# Mutating a nanobody against a pyridoxamine 5'-phosphate oxidase domain protein

The target, a pyridoxamine 5'-phosphate oxidase N-terminal domain-containing protein from the Terrabacteria group: MIDPTKPKDAHAEERLRTDQIAWIGTVRPDGRPHLVPIWFLWEGESVLFFSKEDQKIRNLTHNPRATLSLDDTKFGGDVVLMEAEAELLARPSAEVVPPAYFEKYAAGIEGLGMTPEEMTATYRQAVRLRPTRFVSW

The starting nanobody: EVQLQESGGGLVQAGGSLRLSCAASGSKLSFFNVGWYRQAPGKQREVVAVITSGGSINYVDSVKGRFTISRDNAKNTVYLQMNSLKPEDTAVYYCNVRFVPLGLLEEWGKGTLVTVSS

Modelled complex:
């Protein structure tokens, strides 16, 4: 797991706090991989994201195993990866979203033409990813 | 809420030019992938040109070299310059925006008719 006393892990955690886009890998029921971008919030021990009830959510309903990678790899030299177990939260996004999520994505939500309330109503499924393995370089 | 308004369609003779505009309100087009699609009578709607939020541009082969997509973020508008028009370009042209992170968010304009006479 992340050890903030190690410089490499401290850098990875700072990137988890500030980077805007990650890619989530999930597995379809027939075994085919699925890879799509998400917005996300690093909560110190887990990742929180919100979604429509689309393919990635259907995949996670059948198989909670996921991978996540930050989008920007700096030519492959600065990578943050995790393997994780997903929890599809029963409470809707509006009841779960912390203020830090809105702070992180204020410009993006406004750019989409939404209020924070409209955003959580549109992306109603909350998901928490709990890392089981962490890799960075 | 994104609202899209196309304009610039009309009747033009073969070999002529038209410029289509897609003005957006309620959102910033720079966050979206923006595309022009067209639908001729009796045919399925097809992609014509796409400009991504990152600025990458793609065209269907039949319009390459004749059509140019561009974006003006200050005016929140995307354009399709159509040159060397052919009768087979006759269609209703639609503007489309797509945002994928979190799940697909997509909106369509109402369309603008382009008629190319021989």
């Amino acid at each position: 797991m992340i050890d903030p006393t190690k410089p490499k892990d401290a850098h990875a955690e700072e990137r988890l706090r500030t980077d805007q886009i990650a890619w989530i890998g999930t597995v379809r029921p027939d075994g085919r991989p699925h890879l799509v971008p998400i917005w996300f919030l690093w909560e110190g021990e887990s990742v929180l994201f919100f979604s429509k009830e689309d393919q990635k959510i259907r995949n996670l309903t059948h198989n909670p195993r996921a991978t996540l990678s930050l989008d920007d790899t700096k030519f492959g030299g600065d990578v943050v990866l995790m393997e994780a177990e997903a929890e599809l939260l029963a409470r809707p996004s509006a009841e779960v979203v912390p203020p830090a999520y809105f702070e992180k994505y204020a410009a993006g939500i406004e750019g989409l033409g939404m209020t924070p309330e409209e955003m959580t109503a549109t992306y109603r499924q909350a998901v928490r990813l709990r890392p089981t393995r962490f890799v960075s370089w | 809420e994104v609202q899209l308004q196309e304009s610039g369609g009309g009747l033009v003779q073969a070999g002529g030019s038209l410029r289509l505009s897609c003005a957006a309100s309620g959102s910033k087009l720079s966050f979206f992938n923006v595309g022009w699609y067209r639908q001729a009578p009796g045919k399925q709607r097809e992609v014509v040109a796409v400009i991504t939020s990152g600025g990458s541009i793609n065209y269907v082969d039949s319009v390459k070299g004749r059509f140019t997509i561009s974006r003006d973020n200050a005016k929140n508008t995307v354009y399709l310059q159509m040159n060397s028009l052919k009768p087979e370009d006759t269609a209703v042209y639609y503007c489309n925006v797509r945002f994928v992170p979190l799940g697909l968010l997509e909106e369509w304009g109402k369309g603008t008719l382009v008629t190319v006479s021989s």

The site has two sides. The binder's CDR1 lies against the target's helical stretch from A107 to L112, while CDR3 reaches strand residues P37 and S51 and loop residues I21, W39, K52 and Y123. Numbering is sequential along each chain, with no antibody scheme applied.

All structures and binding changes here are computed, and none has been checked by experiment.

## Round 1: F99->K and G103->Y

In CDR3, F99 rests on the target's W39 and L112, and G103 skims its K52, D54, K56 and Y123. It seems from the prediction that this variant binds far less strongly than the starting design, which remains the running best. No reliable pose emerges. Lysine may put a charge among hydrophobic neighbours, and tyrosine may crowd a tight space.

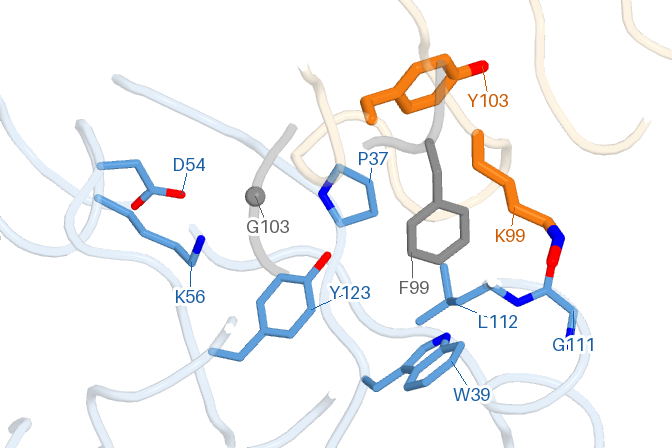
F99->K and G103->Y near target W39, K56, L112 and Y123, with old side chains gray, new ones orange and target residues blue. In every panel, a dashed line is a polar contact in that particular model; the description keeps to bonds found in a majority of the models.

## Round 2: F32->L and L105->P

Let's talk about F32->L in CDR1 and L105->P in CDR3. F32 leans on the target's L112, which L105 only brushes. The pair is predicted to hurt binding badly and is dropped. The complex is uncertain, but leucine offers less surface than a ring, and proline could distort CDR3.

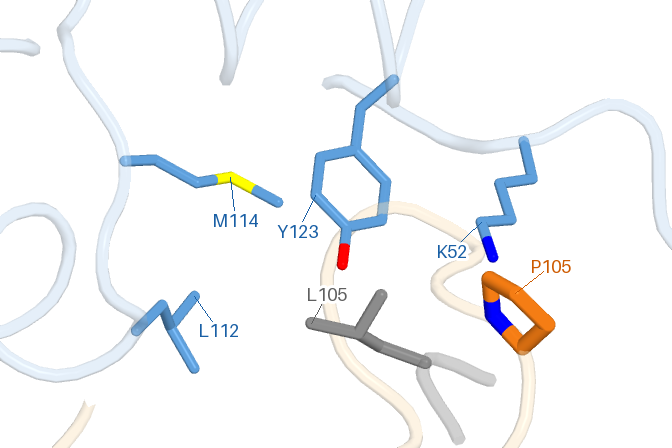
L105->P, laid onto the earlier design's pose, near target K52, L112, M114 and Y123.

## Round 3: S27->K and L105->W

S27 in CDR1 touches the target's L112, and L105 sits loosely by its K52, L112, M114 and Y123. With both mutations, predicted affinity decreases, so neither is kept. The binder cannot be placed reliably; perhaps one or both larger side chains lack room.

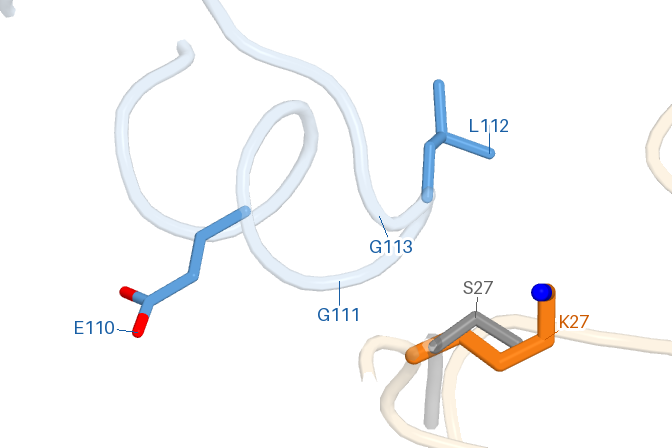
S27->K near target E110, G111, L112 and G113.

## Round 4: G26->V and F31->L

In CDR1, G26 grazes the target's L112 and G113, while F31 covers its A107, G108 and G111. Comparing predicted binding, the advantage goes to the running best. The variant's pose is unresolved. Glycines leave a helix surface exposed, and leucine may cover it less well than a flat ring.

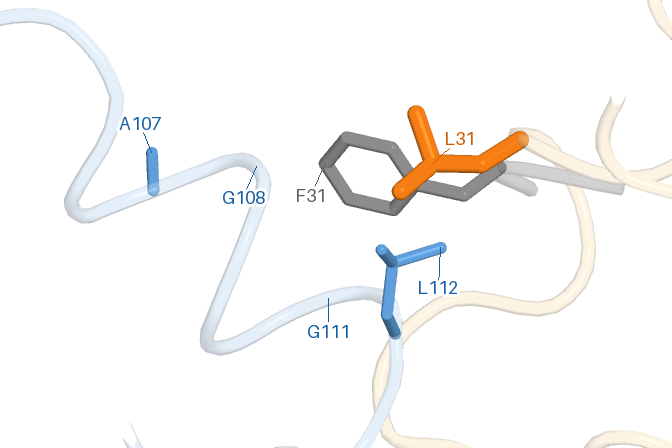
F31->L near target A107, G108, G111 and L112.

## Round 5: F31->T and P101->W

This variant replaces F31, on the target's helix, and CDR3's P101, which nestles against the target's I21 and P37. Its computed binding is much weaker than that of the running best, and it is discarded. With no dependable structure, we can only suspect that threonine is too small or tryptophan too large.

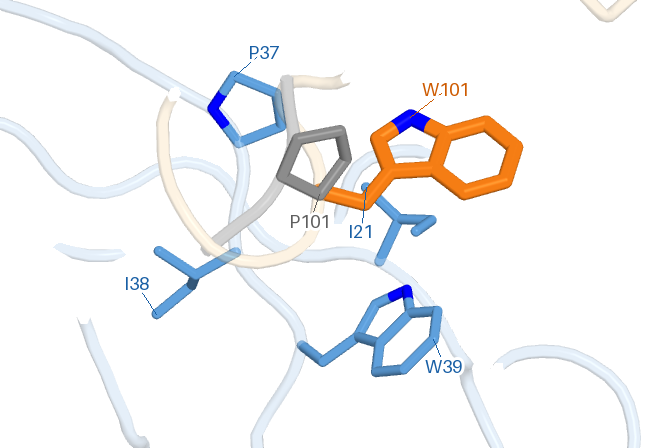
P101->W near target I21, P37, I38 and W39.

## Round 6: F31->Y and L105->N

Again F31 changes over the target's A107, G108 and G111, now with the lightly engaged L105. The variant appears, in the model, to bind far less strongly and is set aside without a clear pose. Tyrosine keeps the ring, so the trouble could be its hydroxyl or the loss of hydrophobic character at 105.

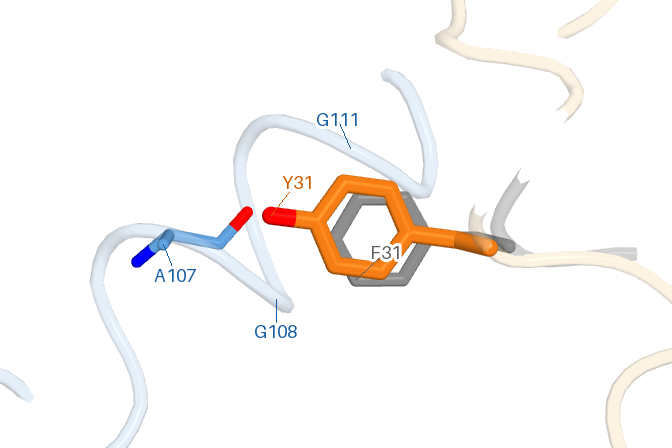
F31->Y near target A107, G108 and G111.

## Round 7: F31->W and F99->Y

Consider two aromatic swaps: F31 on the target's helix, and F99 against its W39 and L112. Together they are predicted to help binding, and the variant becomes the running best.

W31 keeps the helix contacts and also reaches the target's L112. Y99 keeps its packing and adds a hydrogen bond to the target's W39. Elsewhere, L105 settles onto the target's L112 and the G103 backbone bonds to its Y123, while L102 loses a backbone bond with its K52. A broader ring and a well-placed hydroxyl plausibly both contribute, though neither is tested alone.

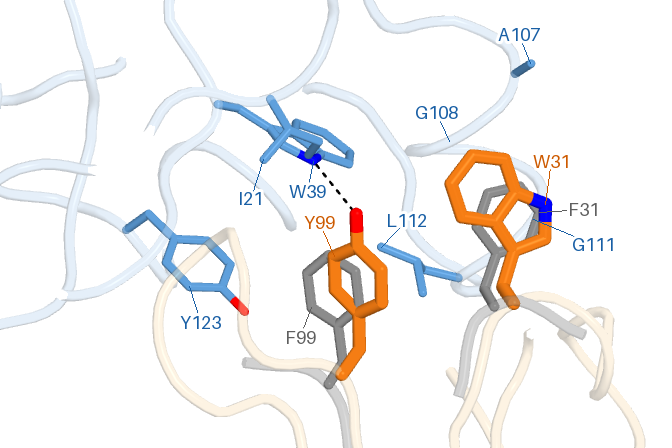
F31->W and F99->Y near target W39, A107, G108, G111 and L112.

## Round 8: S27->N and L102->P

S27 contacts the target's L112, and CDR3's L102 lies against its W39 and Y123. If both are mutated, affinity is expected to fall sharply, so the running best stands. No trustworthy pose results. Proline shortens the hydrophobic reach at 102 and constrains the backbone, either of which might matter.

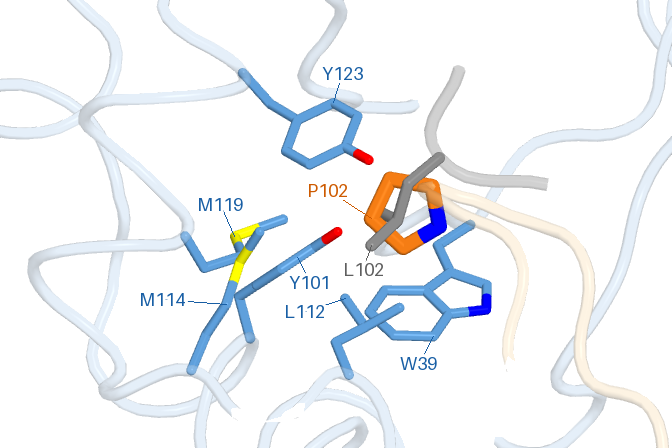
L102->P near target W39, M114, M119 and Y123.

## Round 9: G26->P and V100->N

G26 just meets the target's G113, and V100 in CDR3 sits on its P37. The running best holds a wide advantage in predicted binding. The variant's placement is doubtful; proline may strain CDR1, and polar asparagine is probably a poor partner for the target's proline ring.

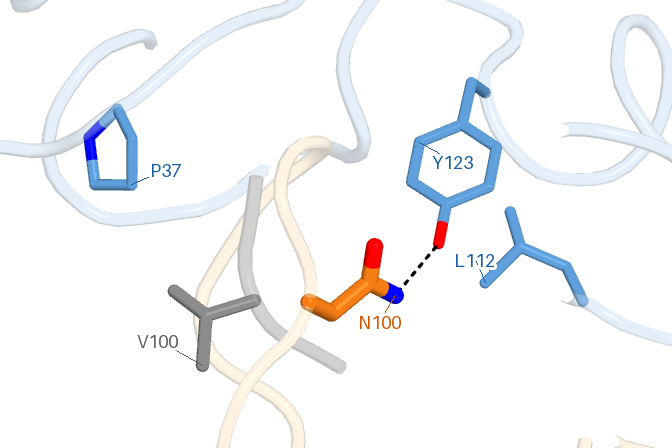
V100->N near target P37, L112 and Y123.

## Round 10: L102->Y and L105->S

Two CDR3 leucines change: L102, against the target's W39 and Y123, and L105, against its L112. Modelled binding is much weaker, and both leucines stay. The geometry is unsettled, but tyrosine may not fit between the target's rings, and serine gives up hydrophobic surface.

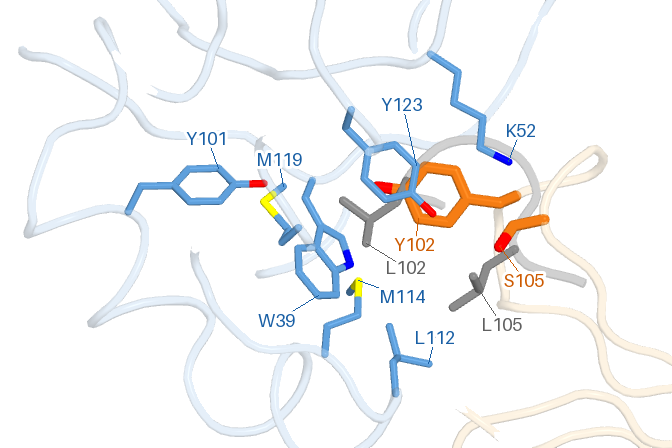
L102->Y and L105->S, laid onto the earlier design's pose, near target W39, L112, M119 and Y123.

## Round 11: L104->V and L105->Y

In CDR3, L104 bonds through its backbone to the target's K52, and L105 presses on its L112. This variant seems, by prediction, to bind far less strongly and is rejected.

V104 keeps the bond, and Y105 touches the target's L112 and M114. P101 gains the target's I38, and S27 trades packing on its L112 for a bond to its G111 backbone. However, K28 loses both its packing and its backbone bond with the target's G111. That CDR1 shift may be costly, though the contacts hardly explain so large a drop.

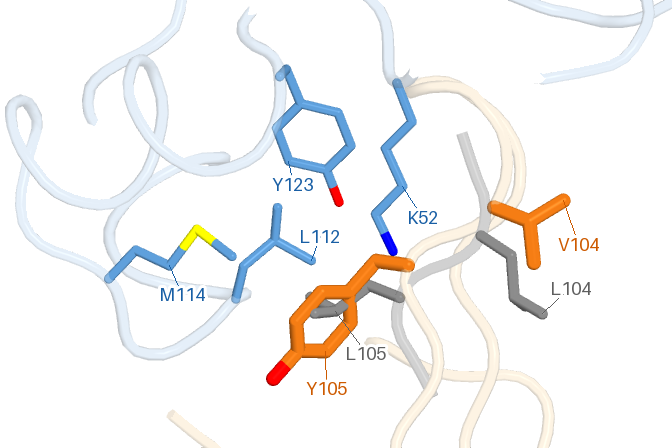
L104->V and L105->Y near target K52, L112, M114 and Y123.

## Round 12: Y99->W and L104->F

Next come Y99, which bonds to the target's W39 and touches its L112, and L104, whose backbone holds its K52. The mutations are predicted to hurt binding greatly and are not retained. No firm pose is found. Tryptophan lacks the hydroxyl and may be too wide for position 99.

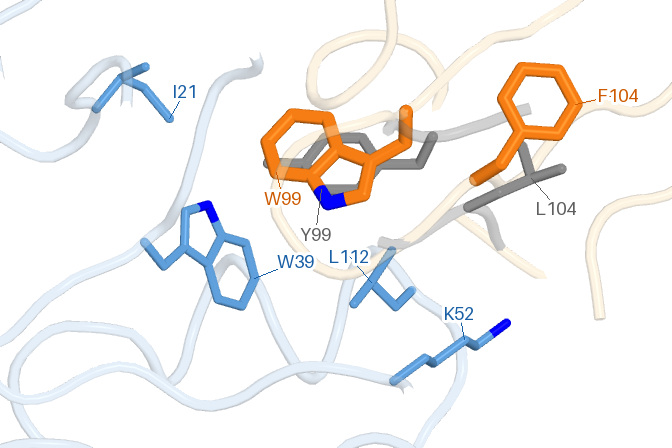
Y99->W and L104->F near target I21, W39, K52 and L112.

## Round 13: S27->M and P101->F

S27 touches the target's L112; P101 fits against its I21 and P37 and shares a backbone bond with its W39. With both replaced, expected affinity drops steeply, leaving the running best unchanged. The pose is unreliable. As in round 5, a large ring may disrupt the shape proline gives CDR3.

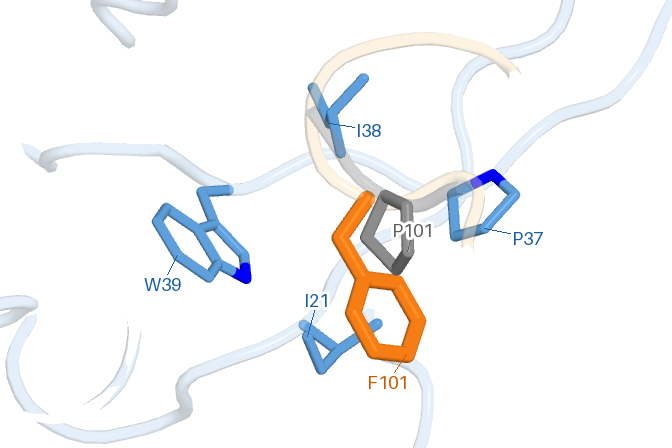
P101->F near target I21, P37, I38 and W39.

## Round 14: W31->T and Y99->L

W31 spans the target's helix, and Y99 engages its W39 and L112. Set against this variant, the running best keeps a large lead in computed binding. No convincing complex forms, plausibly because both rings and the hydroxyl's hydrogen bond are gone.

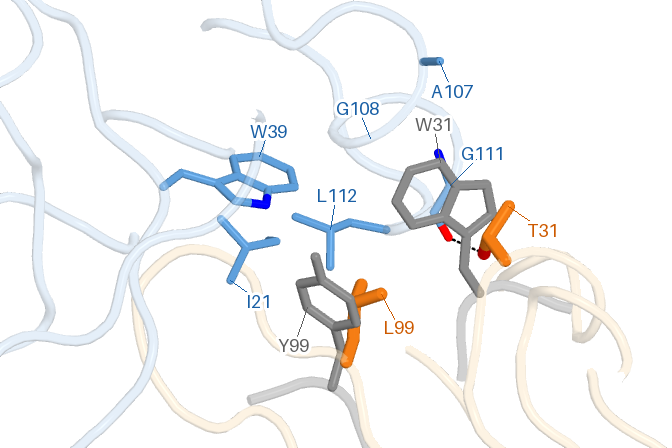
W31->T and Y99->L near target W39, A107, G108, G111 and L112.

## Round 15: K28->T and G103->D

K28 in CDR1 lies on the target's G111, backbone bonded to backbone, and the G103 backbone bonds to its Y123. This variant's predicted binding is stronger, making it the running best.

T28 preserves the old contacts. D103 forms a salt bridge with the target's K56, hydrogen bonds to its S51 and K52 backbone, and packs against its K52 and Y123. P101 gains the target's I38 and the L102 backbone bonds to its Y123, while the backbone bonds from P101 to its W39 and from L104 to its K52 disappear.

A short acid probably suits this polar, lysine-flanked spot better than round 1's tyrosine, despite the like charge of the target's D54 nearby. Still, T28 may share the credit.

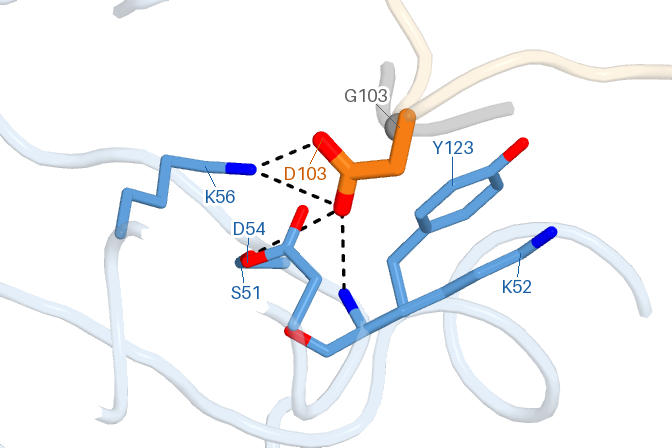
G103->D near target S51, K52, D54, K56 and Y123.

## Round 16: G26->N and S27->G

Back in CDR1, G26 grazes the target's G113 and S27 rests on its L112. The variant appears to bind more strongly in the prediction, and it becomes the running best.

N26 remains peripheral, and G27 only skims the target's E110 to G113. The binder's E1 no longer sits close to the target's like-charged E118. The contacts explain little, but that relief, or added flexibility at 27, may help.

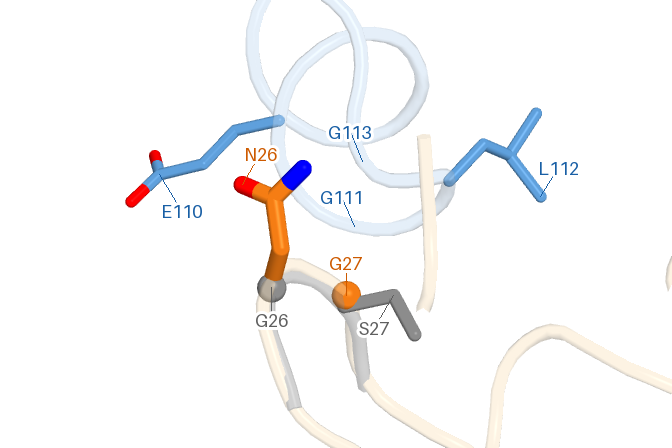
G26->N and S27->G near target E110, G111, L112 and G113.

## What this target wants

The overall best carries G26->N, S27->G, K28->T, F31->W, F99->Y and G103->D. It has a confidently modelled interface and is predicted to bind far better than the start.

Its sequence: EVQLQESGGGLVQAGGSLRLSCAASNGTLSWFNVGWYRQAPGKQREVVAVITSGGSINYVDSVKGRFTISRDNAKNTVYLQMNSLKPEDTAVYYCNVRYVPLDLLEEWGKGTLVTVSS

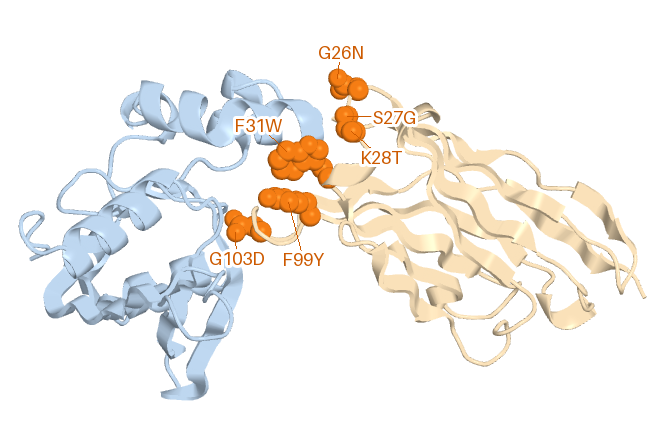
The whole final complex, with the target pale blue, the binder pale orange and side chains that differ from the start as orange spheres.

Because mutations come in pairs, each preference is an inference. On the helix side, the predictions favor a broad ring at binder position 31, tryptophan, with F32 and L105 gathered around the target's L112. Backbone bonds from T28 and framework E1 hold the target's G111 and G113. Position 27 does best as glycine, alongside N26.

In CDR3, they favor tyrosine at 99, which both packs on and bonds to the target's W39. Compact hydrophobic V100, P101 and L102 cover the target's I21, P37, I38, W39 and Y123, and aspartate at 103 meets its S51, K52 and K56.

The predictions disfavor variants with smaller side chains at 31 or 32, lysine, leucine or tryptophan at 99, asparagine at 100, large rings at 101 to 103, or new prolines in either loop. Every variant replacing L104 or L105 also fares worse, so both are best left in place.